Scientist: How does an antibody grip a tail rich in glycine, which offers backbone but few side chains? That is the problem at this site on a MoaD/ThiS family protein from Thermoprotei, where the tail adjoins a mix of hydrophobic and charged residues.

The target is: MLSSTARRKSLIEILVLPDRVKHKINTDKIKVKELVERIKGDLESLAILVNGKLVEDPDSTIEKRDKVVVIRQATGGI

The starting antibody Fv is: VH: EVQLQESGPSLVKPSQTLSLTCSVTGDSSTYAYWNWIRKFPGNKLEYMGYINYRGSIYYNPSLESRISITRDTSKNQYYLQLNSVTTEDTATYFCARADVITGSPYWGQGTTLTVSS VL: QAVVTQESALTTSPGETVTLTCRSSTGAVTARHGPNWVQEKPDHLFTGLIGGMLERVPGVPARFSGSLIGDKAALTITGAQTEDEAIYFCALSYDNNPVFGGGTKLTVL

Co-folded model of the target and the binder:
């Protein structure tokens, strides 16, 4: 009996900019809208990049090992 | 390279409506904010508002009753309307595009408006 | 209403390093303020230098850098050149509303 229940080491890691705050979510997958809820954000004020690509659909799935960057859009950018 | 060009009248009478167009050309992502800023005589800049890639709009509360920002994405044009102008609205008006990812702003050349009877 | 304060004027020489600062009346400047920098040259020529993520705008010379230093945002020009003579504005965002500083006139002699 060599198999055991192992804690998953692959987490969804999220970098929130501009603050450079990191979040870790212990799950295999999460929808964009659920990620927004977890970081207590508002989808209208965030730009979400998954593997360097902007994702707009709140029902898109983010999986373990995806590189997630969330950009707060508070400035209007001038 | 992204280029922005403001166009519209250079002179408007008090109580009239100012209408300006920002034309955007060059290689650019649609994922941006399109801002309107004005510079008064002297060195005072005032942020006026934006429309973004989702169609969401923000107005500076000081202008909220008089301002309208719209777009035509098929023409890559962004519009500013300012109602009931006074001589205090005399300024150079700029549009500026800010990238969603970096926030990098690209400014137009500006268009000078004088409000005078 | 928040007030954004910049030096009114600074003088430097070619080859020198100069730092312009941007201060908030509400307290320390943080990344959430999205500090950004724009250069104005004659005939209303505005060029974005540093975006709100402190990233240099593509095409801007590497001598320009944005940072947070102490309680302020800063624009550093490492090895100033005569063409850097200009007015520099910073903007800080408060609740989705950018507020501009009064601008710094940089003279390069």

Colleague: All the structures and effects here come from computational prediction, not measurement, and real binding may differ. H: and L: mark the binder's heavy and light chains, each numbered sequentially, and unprefixed residues are the target's.

Scientist: At the start, H:Tyr50 rests on Gly76, H:Tyr53 lies against Leu54 and Glu56, and H:Gly103 grazes Gly77. How would H:Tyr50→Phe, H:Tyr53→Phe and H:Gly103→Glu change the interaction?

Colleague: They are predicted to weaken it greatly. No reliable bound arrangement emerges. A negative charge beside the tail may be costly, but its effect cannot be separated from losing two hydroxyls.

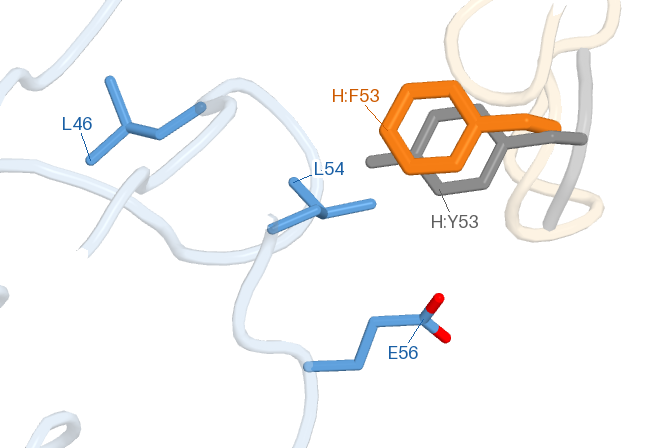
H:Tyr53→Phe near Leu46, Leu54 and Glu56, with the old side chain gray, the new one orange and target residues blue. These views use one predicted model apiece and draw its polar contacts as dashes; only those that persist from model to model count as bonds in the text.

Scientist: H:Pro105 brushes Ile78, while L:Arg32 forms a salt bridge with Asp19 and lies against the similarly charged Arg72. Do H:Pro105→Glu and L:Arg32→Gly reduce the binder's hold?

Colleague: Yes, the predicted hold falls sharply, so the starting design stays. The complex is too uncertain to read contacts from, though glutamate may be a poor neighbour for the hydrophobic end of the tail.

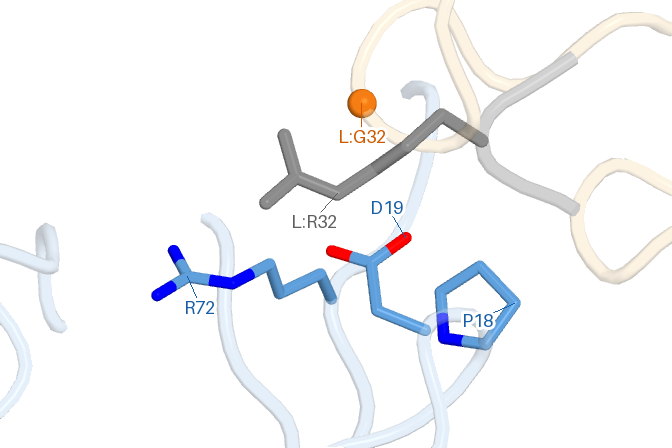
L:Arg32→Gly beside Pro18, Asp19 and Arg72.

Scientist: Categorise the effect on affinity of H:Tyr53→Phe, L:Tyr94→Gln and L:Asn96→Ser. H:Tyr53 meets Leu54 and Glu56, L:Tyr94 has no stable contact, and L:Asn96 skims Gln73 through Gly76.

Colleague: Affinity-enhancing, by prediction, making this the best design so far. L:Ser96 hydrogen-bonds to Thr75 through its own backbone, H:Phe53 only grazes Glu56, and L:Gln94 makes no lasting contact. The smaller serine may let its loop settle against the tail, although no mutation is isolated.

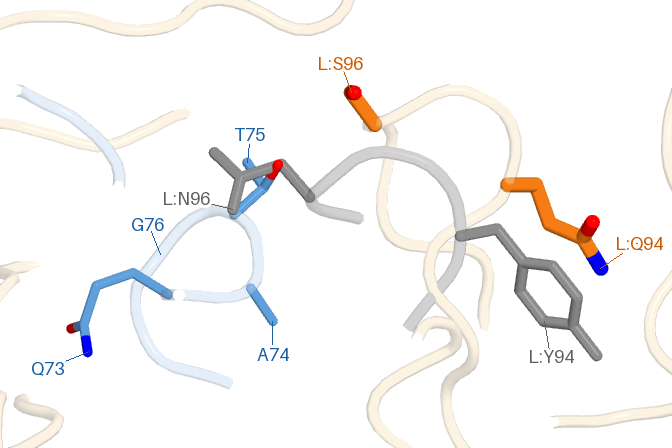
L:Asn96→Ser and L:Tyr94→Gln, with Gln73 through Gly76.

Scientist: In that design, H:Asn35 hydrogen-bonds to the Gly76 backbone, H:Ser56 hydrogen-bonds to Glu44, and H:Ile101 touches Leu49. Do H:Asn35→Leu, H:Ser56→Leu and H:Ile101→Leu strengthen the hold?

Colleague: No, modelled binding gets much weaker. The binder shifts, and H:Tyr47, H:Tyr50 and H:Tyr58 leave Thr75. H:Leu35 hardly reaches the tail, H:Leu56 lies against Glu44 and Ser45, and H:Leu101 keeps Leu49. Leucine side chains cannot replace the two hydrogen bonds, which probably contributes.

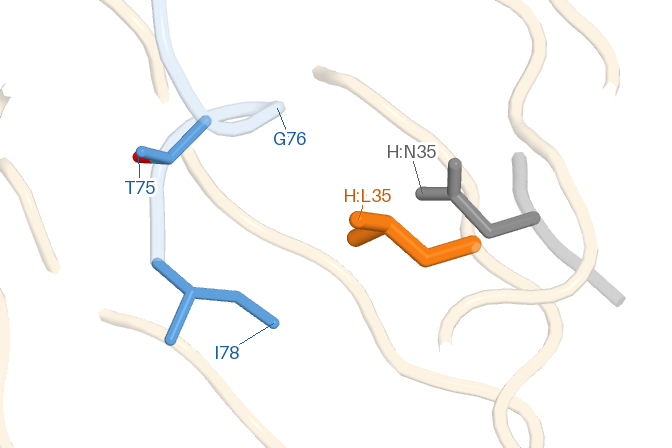
H:Asn35→Leu near Thr75, Gly76 and Ile78.

Scientist: Could H:Asn35→Tyr and H:Phe53→Arg boost binding? They replace that same partner of the Gly76 backbone and a faint contact with Glu56.

Colleague: No, they are expected to reduce it severely. H:Arg53 gains a salt bridge with Glu56 and a hydrogen bond to the Leu46 backbone. H:Tyr35 touches Ile78 but lacks the bond to Gly76, and H:Tyr33 loses both tail glycines. The bulky ring may disturb how the tail sits.

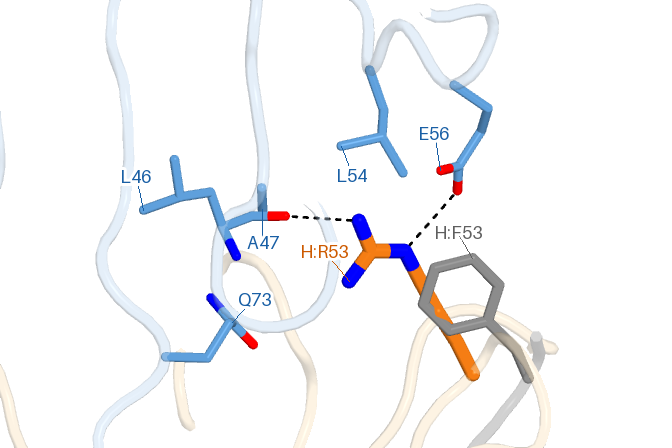
H:Phe53→Arg among Leu46, Ala47, Leu54, Glu56 and Gln73.

Scientist: H:Tyr33 covers Gln73, Gly76 and Gly77, H:Pro105 rests on Ile78, and L:Gly34 just reaches Ile78. Do H:Tyr33→Thr, H:Pro105→Met and L:Gly34→Leu strengthen binding?

Colleague: No, computed binding gets far weaker. H:Met105 meets Gly77 and Ile78, and L:Leu34 meets Pro18 and Ala74. However, H:Thr33 scarcely reaches the tail, and the H:Val100 backbone loses its hydrogen bond to Gln73. A flat ring suits exposed glycine backbone, so its removal is a plausible cause.

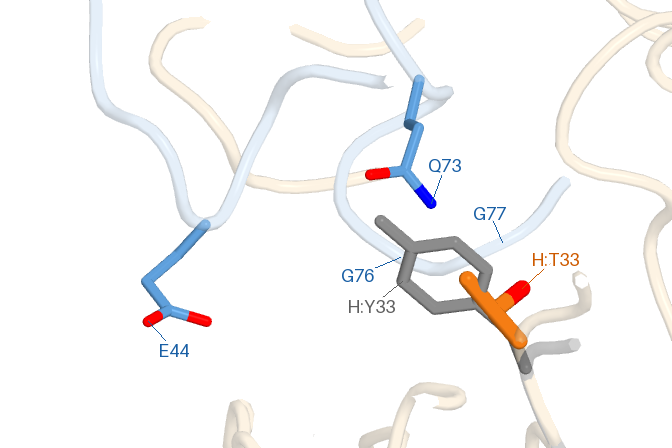
H:Tyr33→Thr with Glu44, Gln73, Gly76 and Gly77.

Scientist: How would H:Gly103→Gln and L:Arg32→Ser change the interaction? The glycine skims Gly77 and Ile78, and the arginine pairs with Asp19 close to Arg72.

Colleague: They would strengthen it, according to the prediction, and both carry forward. H:Gln103 hydrogen-bonds to the backbone of Arg72 and Ala74 and lies against Gln73 and Gly77. L:Ser32 has no stable contact, while H:Tyr33 gains a hydrogen bond to Gln73, and H:Asn52 and H:Arg54 engage Glu44. A neutral amide can both donate and accept hydrogen bonds, which probably suits bare backbone, though relieving repulsion from Arg72 could also help.

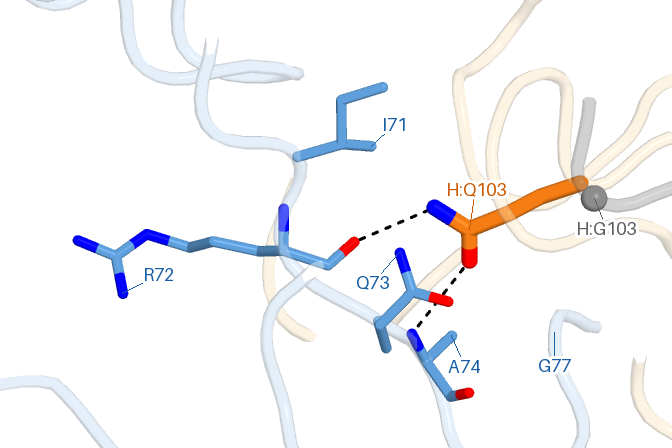
H:Gly103→Gln beside Ile71 through Ala74 and Gly77.

Scientist: Now H:Tyr50 rests on Thr75 and Gly76, and H:Arg54 forms a salt bridge with Glu44. Do H:Tyr50→Lys and H:Arg54→Lys loosen the hold?

Colleague: Yes, the modelled hold is greatly reduced. The binder moves, with H:Lys50 bonding to the Gln73 backbone and H:Lys54 to that of Leu43 and Leu46. The salt bridge disappears, and H:Tyr33 loses its Gln73 hydrogen bond and both glycines. Either the lost charge pairing or the displaced tail could be responsible.

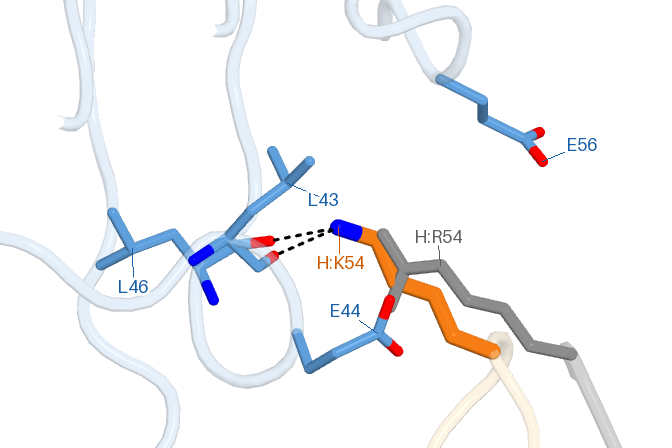
H:Arg54→Lys near Leu43, Glu44, Leu46 and Glu56.

Scientist: How would you categorise H:Tyr50→Leu with L:Pro98→Ser? Both old residues touch Thr75, and the tyrosine also touches Gly76.

Colleague: As affinity-neutral in the prediction, so neither is kept. The binder shifts, H:Leu50 meets Gln73, and L:Ser98 only brushes Thr75 and Ile78. New hydrogen bonds from H:Asn52 may offset the contacts lost along the tail.

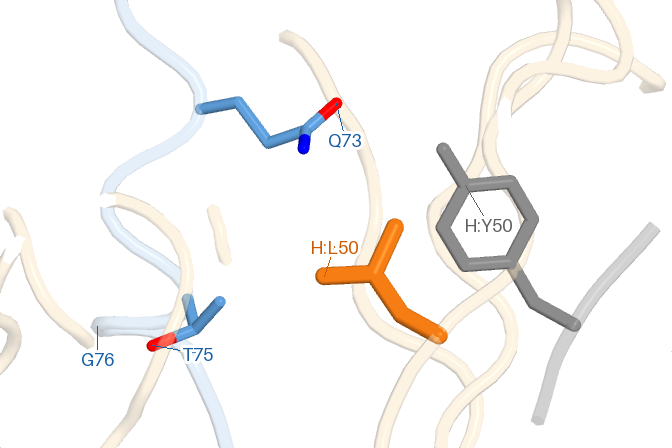
H:Tyr50→Leu with Gln73, Thr75 and Gly76.

Scientist: L:Ser32 has no lasting contact, and L:Gly34 grazes Ile78. Do L:Ser32→Arg and L:Gly34→His make the hold firmer?

Colleague: Yes, they strengthen predicted binding, and this variant becomes the best design so far. L:Arg32 returns to Asp19 and Arg72, while L:His34 lies against Pro18 and Ala74. H:Asn35 and L:Pro98 pick up Ile78 as H:Tyr47 releases it. The ring plausibly fills space that glycine leaves empty, but the arginine may share the credit.

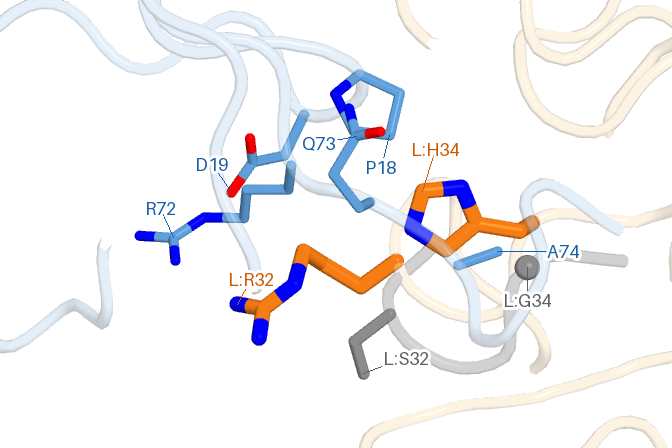
L:Gly34→His and L:Ser32→Arg near Pro18, Asp19 and Arg72 through Ala74.

Scientist: With those two now against Pro18, Asp19, Arg72 and Ala74, could L:Arg32→Gly and L:His34→Tyr boost binding?

Colleague: No, binding is expected to stay level, so arginine and histidine remain. L:Gly32 hardly reaches Asp19, whereas L:Tyr34 spans Pro18 and Arg72 through Ala74, hydrogen-bonding to the Arg72 backbone. The larger ring may compensate, or the arginine may simply contribute little.

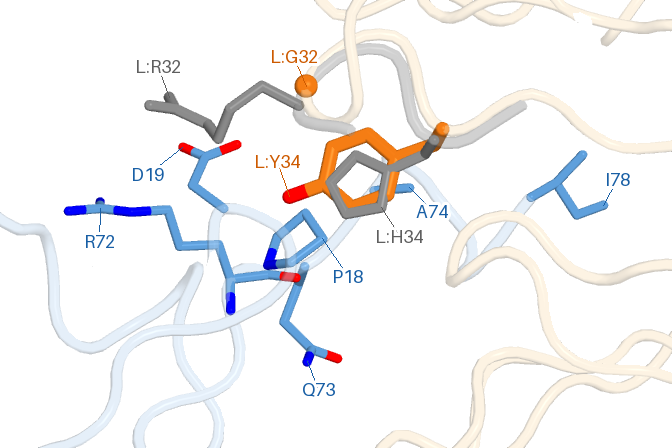
L:His34→Tyr and L:Arg32→Gly with Pro18, Asp19, Arg72 through Ala74, and Ile78.

Scientist: H:Arg54 now bridges to both Glu44 and Glu56, and H:Tyr58 rests on Thr75. Do H:Arg54→Pro and H:Tyr58→Val strengthen binding?

Colleague: No, predicted binding gets much weaker, with no dependable structure to inspect. Proline cannot pair with the glutamates and may distort the loop, while valine may fall short of Thr75.

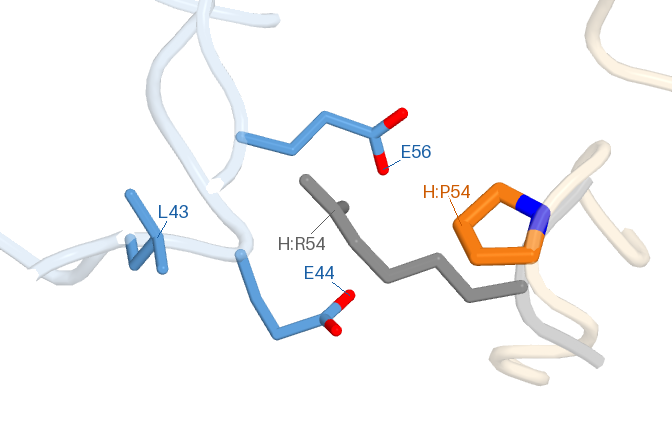
H:Arg54→Pro, laid onto the earlier design's pose, near Leu43, Glu44 and Glu56.

Scientist: H:Tyr31 touches Leu54 and hydrogen-bonds to Glu56, which H:Phe53 skims. How would H:Tyr31→Gln and H:Phe53→Met change the interaction?

Colleague: They likely wouldn't change its computed strength, and they are not kept. H:Gln31 reproduces the tyrosine's contacts, hydrogen bond included, while H:Met53 has no stable partner. That suggests neither ring is essential here.

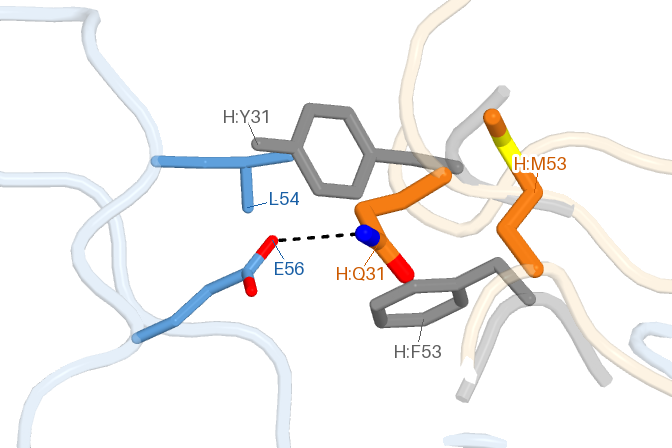
H:Tyr31→Gln and H:Phe53→Met beside Leu54 and Glu56.

Scientist: L:Ala31 touches Pro18, and L:Ser96 bonds to Thr75. Do L:Ala31→Ile and L:Ser96→Ala reduce the hold?

Colleague: No, the predicted hold is about the same, and the design stays as it is. L:Ala96 keeps the bond, which uses its backbone and needs no hydroxyl. L:Ile31 adds contact with Asp19 as L:Arg32 loses it, perhaps an even trade.

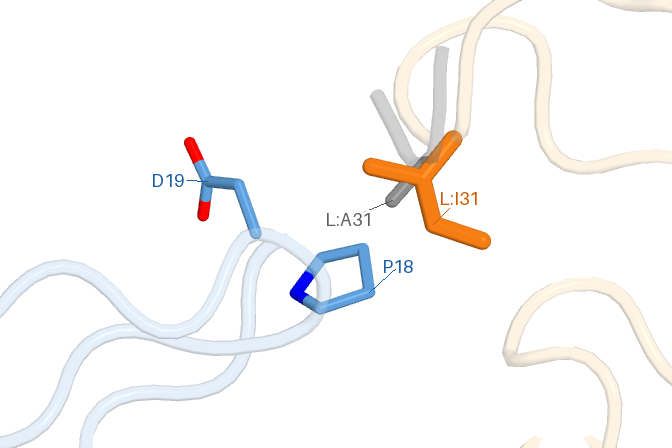
L:Ala31→Ile next to Pro18 and Asp19.

Scientist: Categorise H:Tyr50→Asn with H:Phe53→Arg. The tyrosine lies on Thr75 and Gly76, and the phenylalanine grazes Glu56.

Colleague: Affinity-neutral as modelled, so neither carries forward. H:Asn50 keeps only Gly76. H:Arg53 forms a salt bridge with Glu56, but H:Tyr31 loses its hydrogen bond there, so gains and losses may cancel.

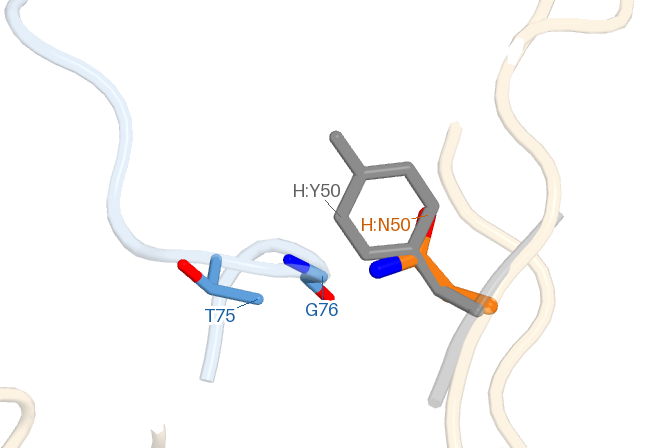
H:Tyr50→Asn beside Thr75 and Gly76.

Scientist: Which design is best overall?

Colleague: The one carrying H:Tyr53→Phe, H:Gly103→Gln, L:Gly34→His, L:Tyr94→Gln and L:Asn96→Ser, with L:Arg32 restored. Its predicted binding is far better than the starting design's, and its interface is confidently modelled.

Its sequence is: VH: EVQLQESGPSLVKPSQTLSLTCSVTGDSSTYAYWNWIRKFPGNKLEYMGYINFRGSIYYNPSLESRISITRDTSKNQYYLQLNSVTTEDTATYFCARADVITQSPYWGQGTTLTVSS VL: QAVVTQESALTTSPGETVTLTCRSSTGAVTARHHPNWVQEKPDHLFTGLIGGMLERVPGVPARFSGSLIGDKAALTITGAQTEDEAIYFCALSQDSNPVFGGGTKLTVL

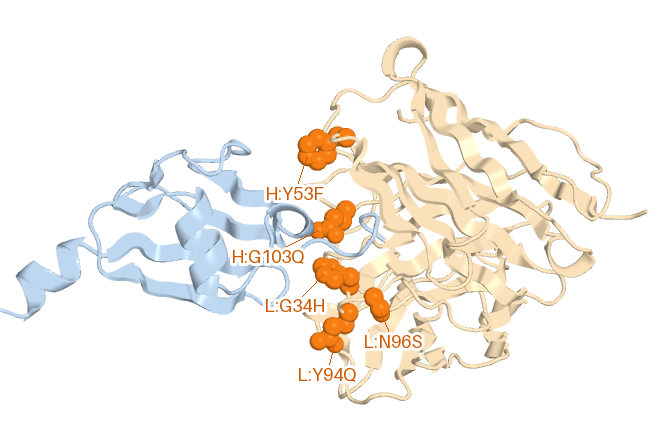
The whole final complex, with the target pale blue, the binder pale orange and side chains that differ from the start as orange spheres.

Scientist: What does this target want from a binder?

Colleague: The predictions favor lining the tail with neutral amides and rings: H:Asn35 and H:Gln103 for backbone hydrogen bonds, H:Tyr33 against the glycines, and histidine or possibly tyrosine at L:34 against Pro18 and Ala74. Serine or alanine at L:96 allows the backbone bond to Thr75. Beside the tail, they favor H:Arg54 pairing with Glu44 and Glu56, polar H:Asn52 and H:Ser56 at Glu44, and hydrophobic H:Ile101 and L:Met53 around Ile71. H:31, H:50, H:53 and L:32 appear more tolerant.

They disfavor variants that put leucine or tyrosine at H:35, shrink H:Tyr33, replace H:Arg54, or add charge beside the tail at H:50, H:103 or H:105. Because every variant combines mutations, those individual assignments remain inferences.